This is the target, a PadR family transcriptional regulator from Bacteria, possibly one domain of it: MKGTNLGEFEEIALLTILVLKDDAYGVSIKREINEQGKRNISRGALHTALSRLEEKGLLTSKQGQGNEDRGGRPKRYYEVSNKGLAALQEAKEVRDQLWSQVPAFRLQ
This is the starting binder, a nanobody: QVQLVESGGGLVQAEGSLRLSCLVSGDVKRFDIMGWYRQAPGKQREFVARISDTGRIYYADSVRGRFTISKDNSKKTLYLQMGSLQPEDTAVYYCRLMSDGVYWGQGTQVTVSS

Computed backbone of the complex, before any changes:
């Protein structure tokens, strides 16, 4: 029936924010996506994606204070909303269901 | 430049303890996000423990209650105290720092014999 229609990158971005928890700000998200997600996303492309996700209500953001050891520059922190979590869970369930039906094979 | 060097690994009996250290050297401005990962033969590298930018500590469920992460910024060192070790904890343990980039150590082998 209805789905959240997450794109592959949108799913990766939301998952990365969940992994980072309270460390999820633009630079850390970009670095984590590129390192663990095996991508090469630009800062601008990430910013566009995060803005679209926030417009869809899948994540929220707020201005933070920066590093506690010093009055560093403020960072914008991101959190996955309840709607975003539901979207991720639905996407995972669909993939898990389909994968369970895939006959055994080896990748070459 | 920036280097992370793990030490403290070795062979230990099940239920034993080890303390890993990770010394950060080089010109690093921030020690904001530091953590430990591990990789057993034939498996993907997995998360073990992390100290967040704000000082919060996170553990993988498999090590919660047995491992303790800590750091000493003055000594540029991250620690992992590992207790109640089991054969499943056998892996190469890696230190990771996210600062102005992402840096990994070379790893230290931990082997837990039954």
């Amino acid at each position: 029936m209805k789905g959240t229609n997450l794109g592959e990158f949108e799913e990766i971005a939301l998952l990365t924010i969940l992994v980072l928890k309270d460390d999820a700000y633009g630079v850390s998200i970009k670095r984590e996506i590129n390192e663990q997600g095996k991508r090469n996303i630009s800062r601008g492309a990430l910013h566009t994606a995060l803005s679209r996700l926030e417009e869809k209500g899948l994540l929220t953001s707020k201005q933070g204070q920066g590093n506690e050891d010093r009055g560093g520059r403020p960072k914008r922190y991101y959190e996955v909303s309840n709607k975003g979590l539901a979207a991720l869970q639905e996407a995972k369930e669909v993939r898990d269901q389909l994968w369970s039906q895939v006959p055994a094979f080896r990748l070459q | 430049q920036v280097q992370l060097v793990e030490s403290g690994g070795g062979l230990v009996q099940a239920e034993g303890s080890l303390r890993l250290s990770c010394l950060v050297s080089g010109d690093v401005k921030r020690f904001d996000i530091m953590g430990w990962y591990r990789q057993a033969p034939g498996k993907q590298r997995e998360f073990v423990a992390r100290i967040s930018d704000t000082g919060r500590i996170y553990y993988a469920d498999s090590v919660r209650g047995r491992f303790t992460i800590s750091k000493d910024n003055s000594k540029k060192t991250l620690y992992l105290q590992m207790g109640s070790l089991q054969p499943e904890d056998t892996a190469v343990y890696y230190c990771r720092l996210m600062s102005d980039g992402v840096y990994w150590g070379q790893g230290t082998q931990v082997t837990v014999s039954s």

Both chains are numbered sequentially from the first residue shown, so nanobody numbers here do not follow an antibody scheme. PadR proteins are bacterial regulators that control transcription by binding DNA.

The site on the target combines a helix end (V19, L20), a loop (K21, D22, D23) and a second helix (S28, R31, E32, E35). It is rich in charge, mostly acidic, with L20 as a greasy spot. On the starting nanobody, CDR2 covers the loop: R50 and R56 form salt bridges with D23 and D22, and Y58 packs on K21 and D22. CDR3 covers the second helix, where R96 forms salt bridges with E32 and E35, M98 packs on S28, R31 and E32, and V102 packs on E35. I33 in CDR1 packs on D23.

All structures and outcomes below are computed by a prediction model; no experiment has tested them. Each variant is compared with the running best, which is replaced only by a variant that scores above it.

Variant 1: K29V + R30S

What happens when two neighboring positive charges in CDR1 are removed, K29 becoming a greasy valine and R30 a small serine?

Result: the variant scores level with the running best, so the pair is predicted to be harmless. The starting design stays. Neither K29 nor R30 holds a steady contact with the target, and V29 and S30 make none either. With no contact to lose, little change is a reasonable outcome.

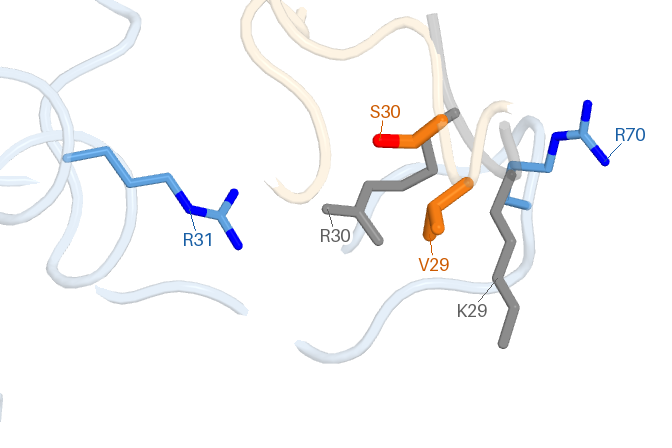
R30S + K29V, with the old side chains gray, the new ones orange and target residues R31 and R70 blue. The close-ups each come from a single predicted structure, whose polar contacts are dashed; some don't hold up in repeat predictions, and the text doesn't count them.

Variant 2: K29S + Y58H + M98L

Can the binder accept a serine at K29 in CDR1, a smaller ring at Y58 in CDR2 and a different greasy side chain at M98 in CDR3?

Result: again there is no real difference in score, and the running best is unchanged. H58 keeps the hydrogen bond to D22 and the packing on K21, while L98 still packs on S28 and R31 but not E32. Elsewhere, I33 loses its packing on D23 and D53 its backbone hydrogen bond to D23, while D32 gains a hydrogen bond to the target's Y25 and R56 packs on D22. Probably these gains and losses roughly cancel.

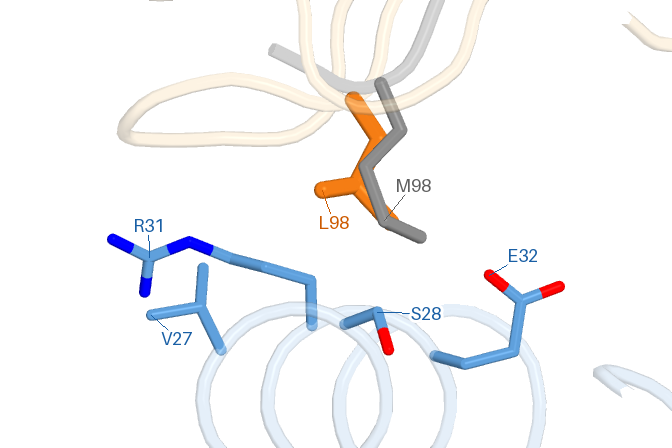
M98L, with target residues V27, S28, R31 and E32.

Variant 3: I33H + S52H + R96N

How does the design respond to histidines at I33 in CDR1 and S52 in CDR2, together with a neutral asparagine at R96 in CDR3?

Result: this variant scores far below the running best and is not carried forward. The model no longer places it reliably on the target, so its new contacts cannot be read. Before the change, I33 packs on D23, S52 sits near D22 and D23 with little contact, and R96 bridges E32 and E35. Asparagine has no charge to keep those salt bridges, which may contribute, but the three mutations are not separated.

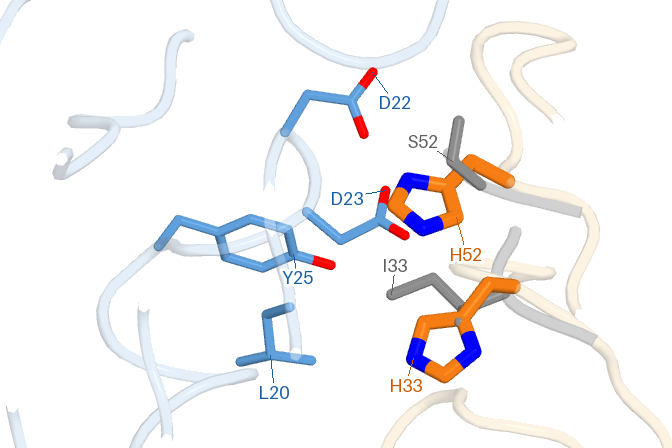
I33H + S52H, the variant laid onto the earlier design's pose, with target residues L20, D22, D23 and Y25.

Variant 4: S99W + V102R

In CDR3, S99 becomes a large tryptophan and V102 a positively charged arginine. Does the second helix accept them?

Result: the combination is predicted to be strongly harmful, and the running best stays. S99 hydrogen-bonds to R31 through its own backbone, and V102 packs on E35; neither contact can be traced in the variant, whose placement is uncertain. An arginine facing E35 looks reasonable by charge, so charge alone does not explain the drop. The bulk of tryptophan is a possible cause, though not an isolated one.

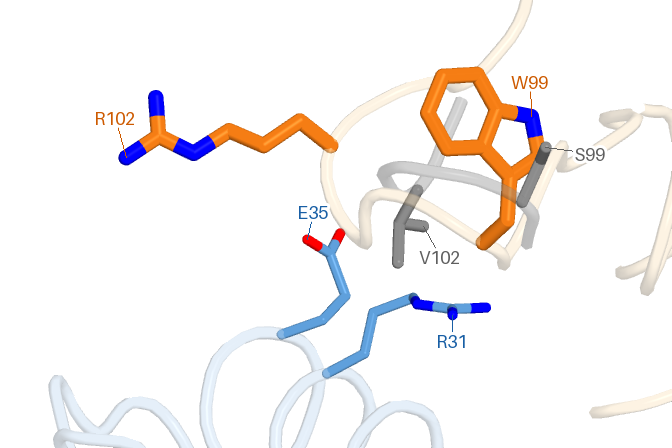
V102R + S99W, with target residues R31 and E35.

Variant 5: I33T + D53V + R56I

What if I33 in CDR1 becomes the more polar threonine, while two charged CDR2 residues, D53 and R56, become greasy?

Result: the score falls far below that of the running best, which remains in place. D53 starts with a backbone hydrogen bond to D23, another hydrogen bond to N67 and a salt bridge with K75; R56 has a salt bridge with D22. Valine and isoleucine can supply neither charge nor side-chain hydrogen bonds, a likely poor match for this polar patch. The binding arrangement is no longer predicted with any certainty, and I33T may share the blame.

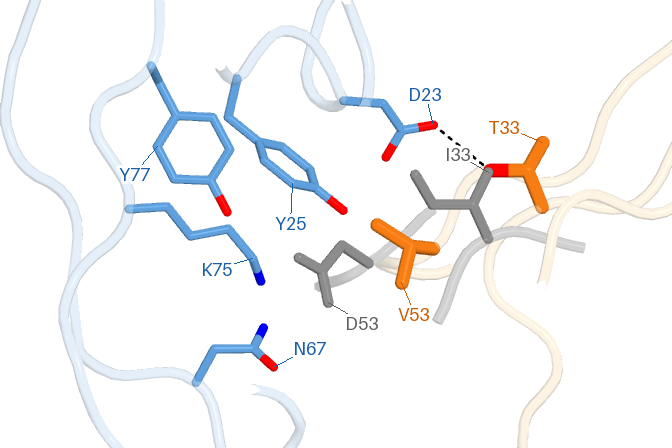
D53V + I33T, with target residues D23, Y25, N67, K75 and Y77.

Variant 6: Y58A + D100W

Y58 in CDR2 is cut back to alanine, and D100 in CDR3 is enlarged to tryptophan. Is either side chain needed?

Result: the variant scores below the running best, a plain loss, and is set aside. Y58 packs on K21 and D22 and hydrogen-bonds to D22; alanine has neither the ring nor the polar group to do this. D100 reaches R31 through its backbone, so its side chain is not what makes that bond. Losing the tyrosine is a plausible reason, but the tryptophan could also matter, and the predicted placement is too unsure to decide.

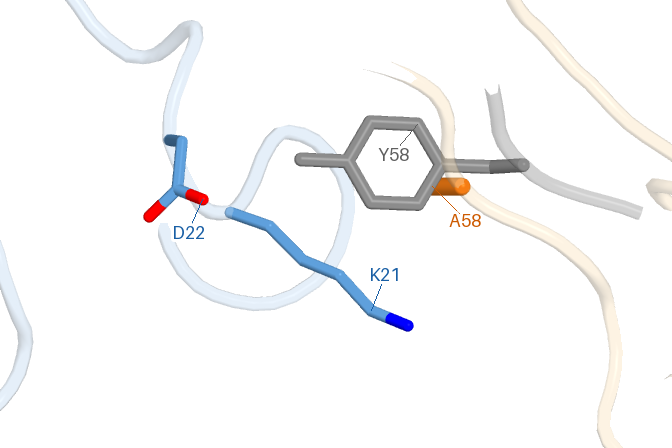
Y58A, with target residues K21 and D22.

Variant 7: R30T + I33Y

Both mutations are in CDR1: R30 loses its charge to threonine, and I33 becomes an aromatic tyrosine. Does the loop gain from the ring?

Result: no, the pair is predicted to be very harmful here, and the running best does not change. R30 has no steady contact to lose, while I33 packs on D23. The model finds no dependable placement for the variant. The contacts do not explain why, and the pair does not show which mutation is responsible.

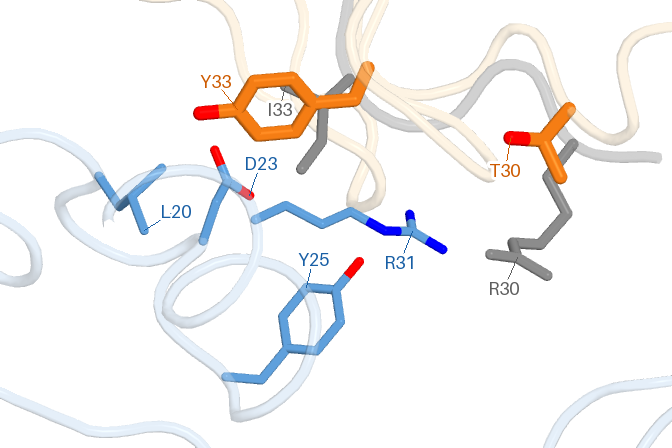
I33Y + R30T, with target residues L20, D23, Y25 and R31.

Variant 8: S99W + V102N

Tryptophan returns at S99 in CDR3, this time with a small, polar asparagine at V102. Does the new partner change the outcome?

Result: it does not; the variant is far below the running best, which is kept. The backbone hydrogen bond from position 99 to R31 and the packing of V102 on E35 can no longer be relied on. S99W is common to both poor variants, which makes its size a suspect, but V102 is altered in both as well.

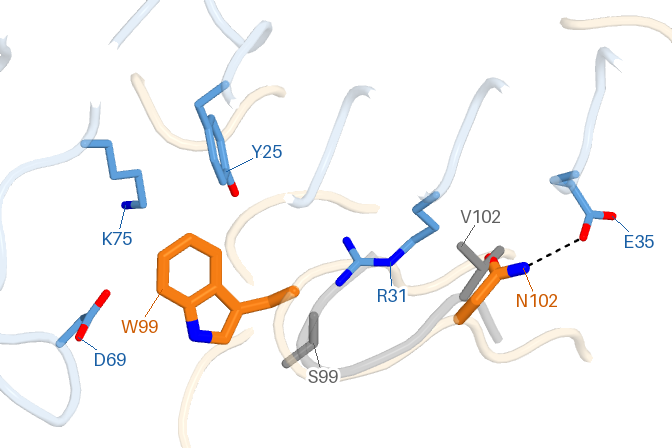
S99W + V102N, with target residues Y25, R31, E35, D69 and K75.

Variant 9: I33Y + D53S + R56S

Tyrosine is placed at I33 in CDR1 again, now with serines replacing the charged D53 and R56 in CDR2. Can small polar residues make room for a different fit?

Result: this variant scores above the running best and replaces it, so all three mutations are carried forward. The nanobody shifts on the target. Y33 packs on L20 as well as D23, and S53 makes both a backbone and a side-chain hydrogen bond to D23, though D53's links to N67 and K75 are gone. S56 has little contact with D22. Y37 gains a hydrogen bond to Q36, S52 one to D22, and T54 packs on D22. In exchange, R50 loses its salt bridge with D23 and its hydrogen bond to the backbone of L20, and M98 no longer packs on R31. The ring on greasy L20 may help, but only in this setting, since I33Y did poorly beside R30T.

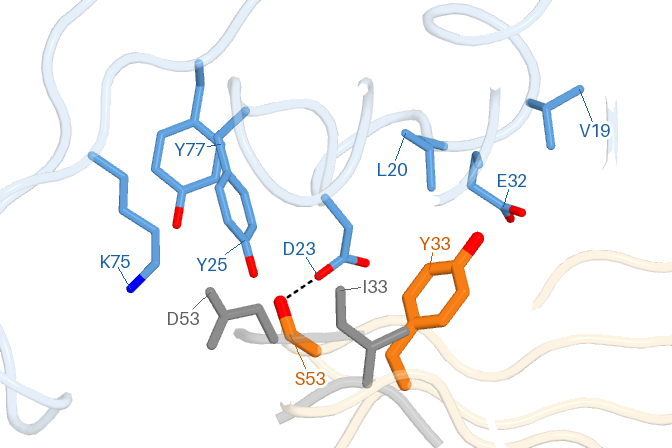
D53S + I33Y, with target residues V19, L20, D23, Y25, E32, K75 and Y77.

Variant 10: S52Y

A single mutation in CDR2: S52, small and polar, becomes tyrosine. Is a large ring useful here?

Result: yes, it is predicted to be helpful, and Y52 joins the running best. S52 hydrogen-bonds to D22; Y52 instead hydrogen-bonds to the backbone of V19 and packs on L20 and K21. R50 gives up its hydrogen bond to V19's backbone, and Y58 its packing on K21. Because nothing else is mutated, the gain belongs to S52Y, probably because tyrosine combines a broad ring with a polar group.

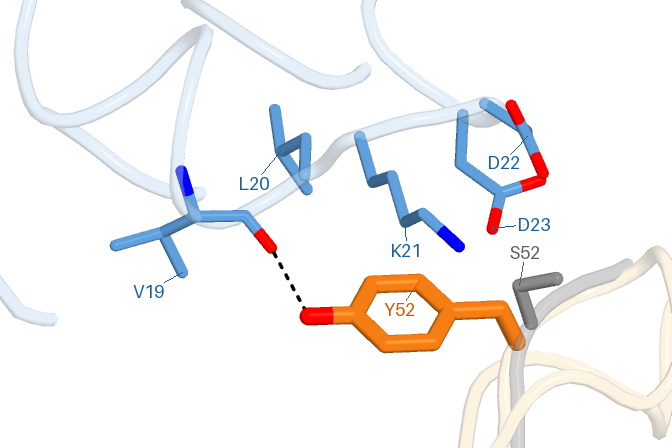
S52Y, with target residues V19, L20, K21, D22 and D23.

Variant 11: R30D + Y52S

R30 in CDR1 lies close to the target's K75, positive beside positive. What if it becomes a negative aspartate while Y52 in CDR2 returns to serine?

Result: the variant scores below the running best, so Y52 and R30 both stay. S52 recovers its hydrogen bond to D22, R50 its bond to V19's backbone and Y58 its packing on K21, yet the packing of Y52 on L20 and K21 is gone. D30 makes no steady contact. The loss fits the gain seen when S52Y was tested alone; whatever R30D contributes, it does not make up for it.

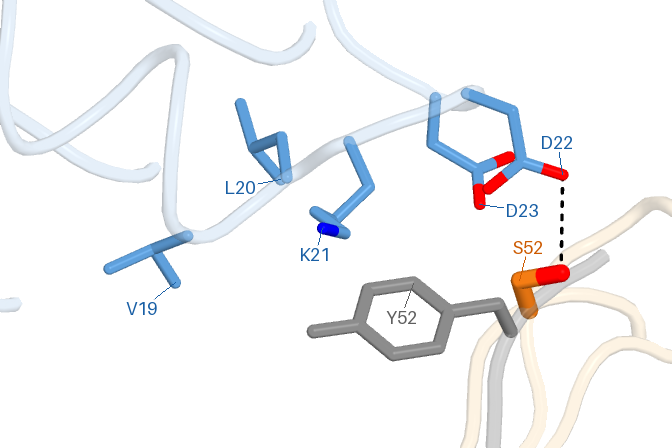
Y52S, with target residues V19, L20, K21, D22 and D23.

Variant 12: R30K + Y52K

Could lysine do the work at both R30 in CDR1 and Y52 in CDR2?

Result: the pair falls far below the running best, which is retained. K30 keeps the positive charge near K75, so that mutation changes little in kind. K52 has no ring to pack on L20 and adds a positive charge near K21, a likely weakness. No trustworthy placement emerges to show what it does instead.

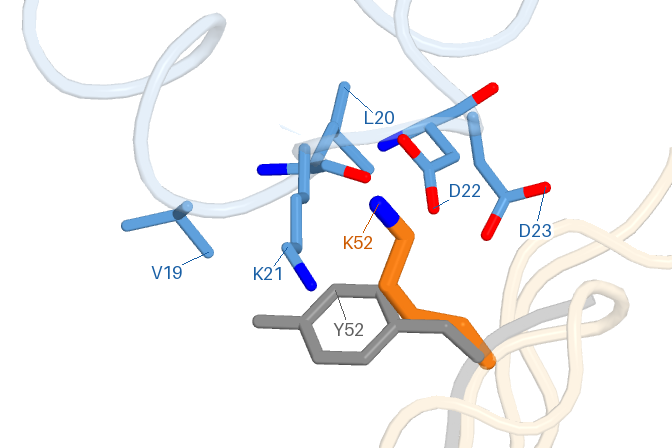
Y52K, the variant laid onto the earlier design's pose, with target residues V19, L20, K21, D22 and D23.

Variant 13: Y33R + Y52W + S53Y

Three contact residues change together: Y33 in CDR1 to arginine, and Y52 and S53 in CDR2 to tryptophan and tyrosine. Will more bulk and charge serve the site?

Result: the combination is predicted to be severely harmful and is dropped. It replaces Y33's packing on L20 and D23, Y52's contacts with V19, L20 and K21, and S53's two hydrogen bonds to D23. The added size at S53 may crowd the loop, but with three mutations and no settled placement, the cause stays open.

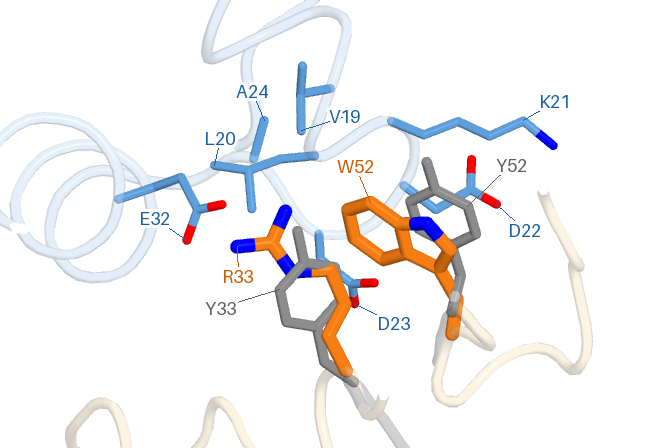
Y52W + Y33R, the variant laid onto the earlier design's pose, with target residues V19, L20, K21, D22, D23, A24 and E32.

Variant 14: R50M + Y52K + R96Q

Two arginines lose their charge, R50 in CDR2 to methionine and R96 in CDR3 to glutamine, while Y52 in CDR2 becomes lysine. Which contacts are at stake?

Result: the score is far lower, and the running best holds. R50 has only marginal contact with V19 and Q36 at this stage. R96 matters more on paper, with salt bridges to E32 and E35 and packing on Q36; neutral glutamine cannot form those bridges. That is a plausible part of the loss, alongside Y52K, but the variant cannot divide the blame.

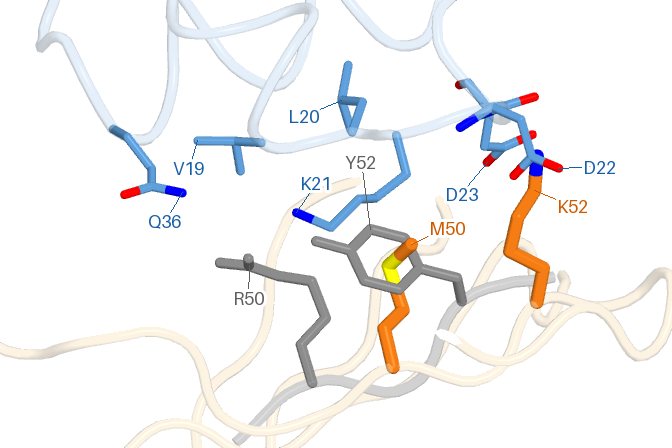
Y52K + R50M, with target residues V19, L20, K21, D22, D23 and Q36.

Variant 15: T54G + S99E

T54 in CDR2 is stripped to glycine, and S99 in CDR3 becomes a negative glutamate. Does either side chain make a difference?

Result: hardly any; the two are predicted to be harmless together, and the running best stays as it was. G54 gives up both the hydrogen bond to D22 and the packing on it. E99 keeps the backbone hydrogen bond to R31, as expected of a bond that does not use the side chain. Y33 gains a hydrogen bond to E32, which may offset the loss at T54.

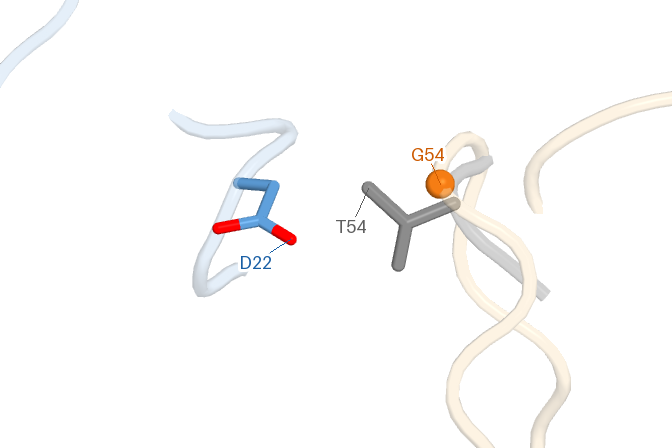
T54G, with target residue D22.

Variant 16: Y33P

Y33 in CDR1 becomes proline, with no other mutation. How much depends on this residue?

Result: a great deal, since the variant scores far below the running best and Y33 is kept. Y33 packs on L20 and D23. Proline has no aromatic ring and stiffens the backbone, so both the contact and the loop's shape may suffer. Here the loss can be assigned to one mutation, although the model gives no clear view of the resulting interface.

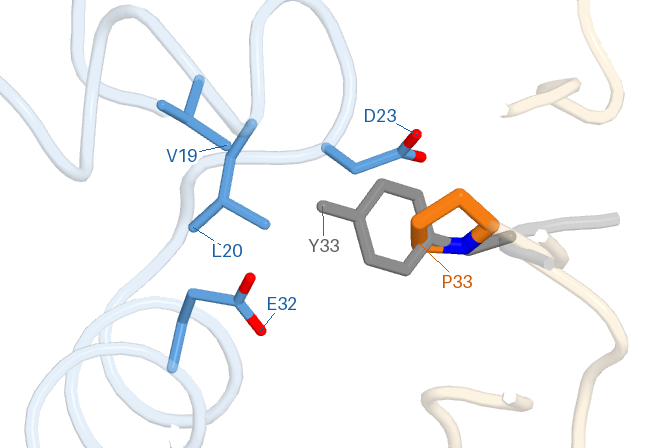
Y33P, the variant laid onto the earlier design's pose, with target residues V19, L20, D23 and E32.

Variant 17: R30D + M98L

Aspartate is tried again at R30 in CDR1, now with leucine at M98 in CDR3. How do they fare with Y52 in place?

Result: the variant scores above the running best, and both mutations are adopted. D30 removes the positive charge near K75 without making a steady contact of its own. L98 packs on R31 and E32, where M98 packed on S28, and Y37 loses its packing on Q36 but keeps its hydrogen bond there. Relief of like-charge repulsion may help, as may the new leucine packing; the credit cannot be split.

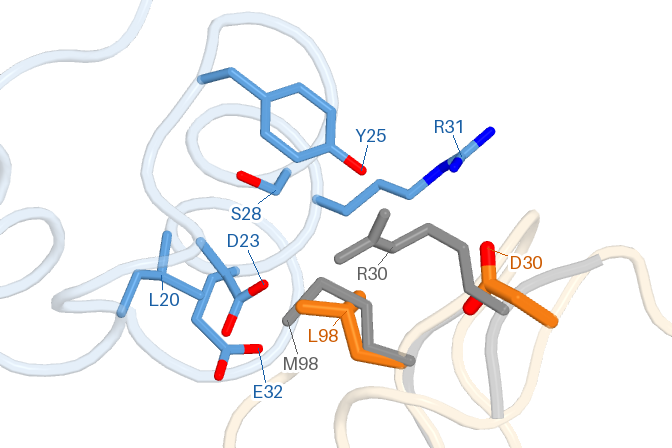
M98L + R30D, with target residues L20, D23, Y25, S28, R31 and E32.

The last running best is the overall best. It carries R30D, I33Y, S52Y, D53S, R56S and M98L, and scores far above the starting design: QVQLVESGGGLVQAEGSLRLSCLVSGDVKDFDYMGWYRQAPGKQREFVARIYSTGSIYYADSVRGRFTISKDNSKKTLYLQMGSLQPEDTAVYYCRLLSDGVYWGQGTQVTVSS

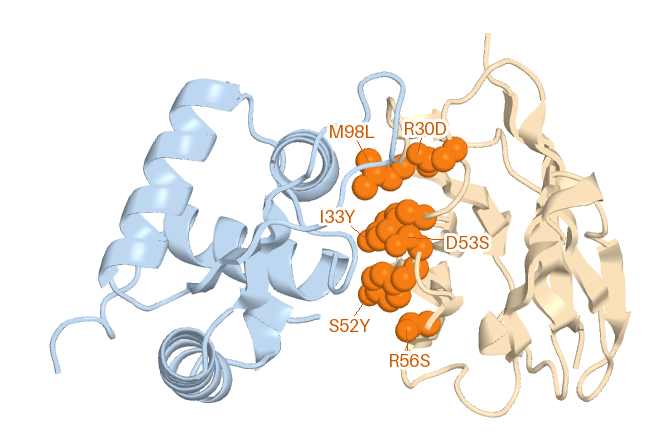
The whole final complex, target pale blue and binder pale orange, with the side chains that differ from the start as orange spheres.

What this target wants from a binder

Over the helix end and loop, the predictions favor tyrosine at 33 and 52. Y52 has the clearest support: gaining it alone helps, and each variant that removes it does worse. Y33 packs on L20 and D23, and proline there is strongly harmful; yet I33Y was accepted only alongside D53S and R56S, so its value depends on its surroundings. At 53, a small polar serine suits D23, while valine and tyrosine appear only in failed combinations. T54 touches D22, but glycine is tolerated when paired with S99E.

Over the second helix, the predictions favor keeping arginine at 96, opposite E32 and E35. Both neutral replacements belong to variants that fail, though never alone. A greasy residue suits 98, with leucine at least acceptable. S99 and D100 reach R31 through their backbones; glutamate is tolerated at 99, whereas tryptophan at either position accompanies a loss. V102 packs on E35 and is best left alone, as is W104, which packs on and hydrogen-bonds to E35 and was never varied.

At the edge, position 30 needs no contact of its own, and a negative charge near K75 is compatible with the best design. The things to avoid are greasy replacements for polar CDR2 residues facing the acidic loop, lysine at 52, and several simultaneous changes to residues that already hold the interface.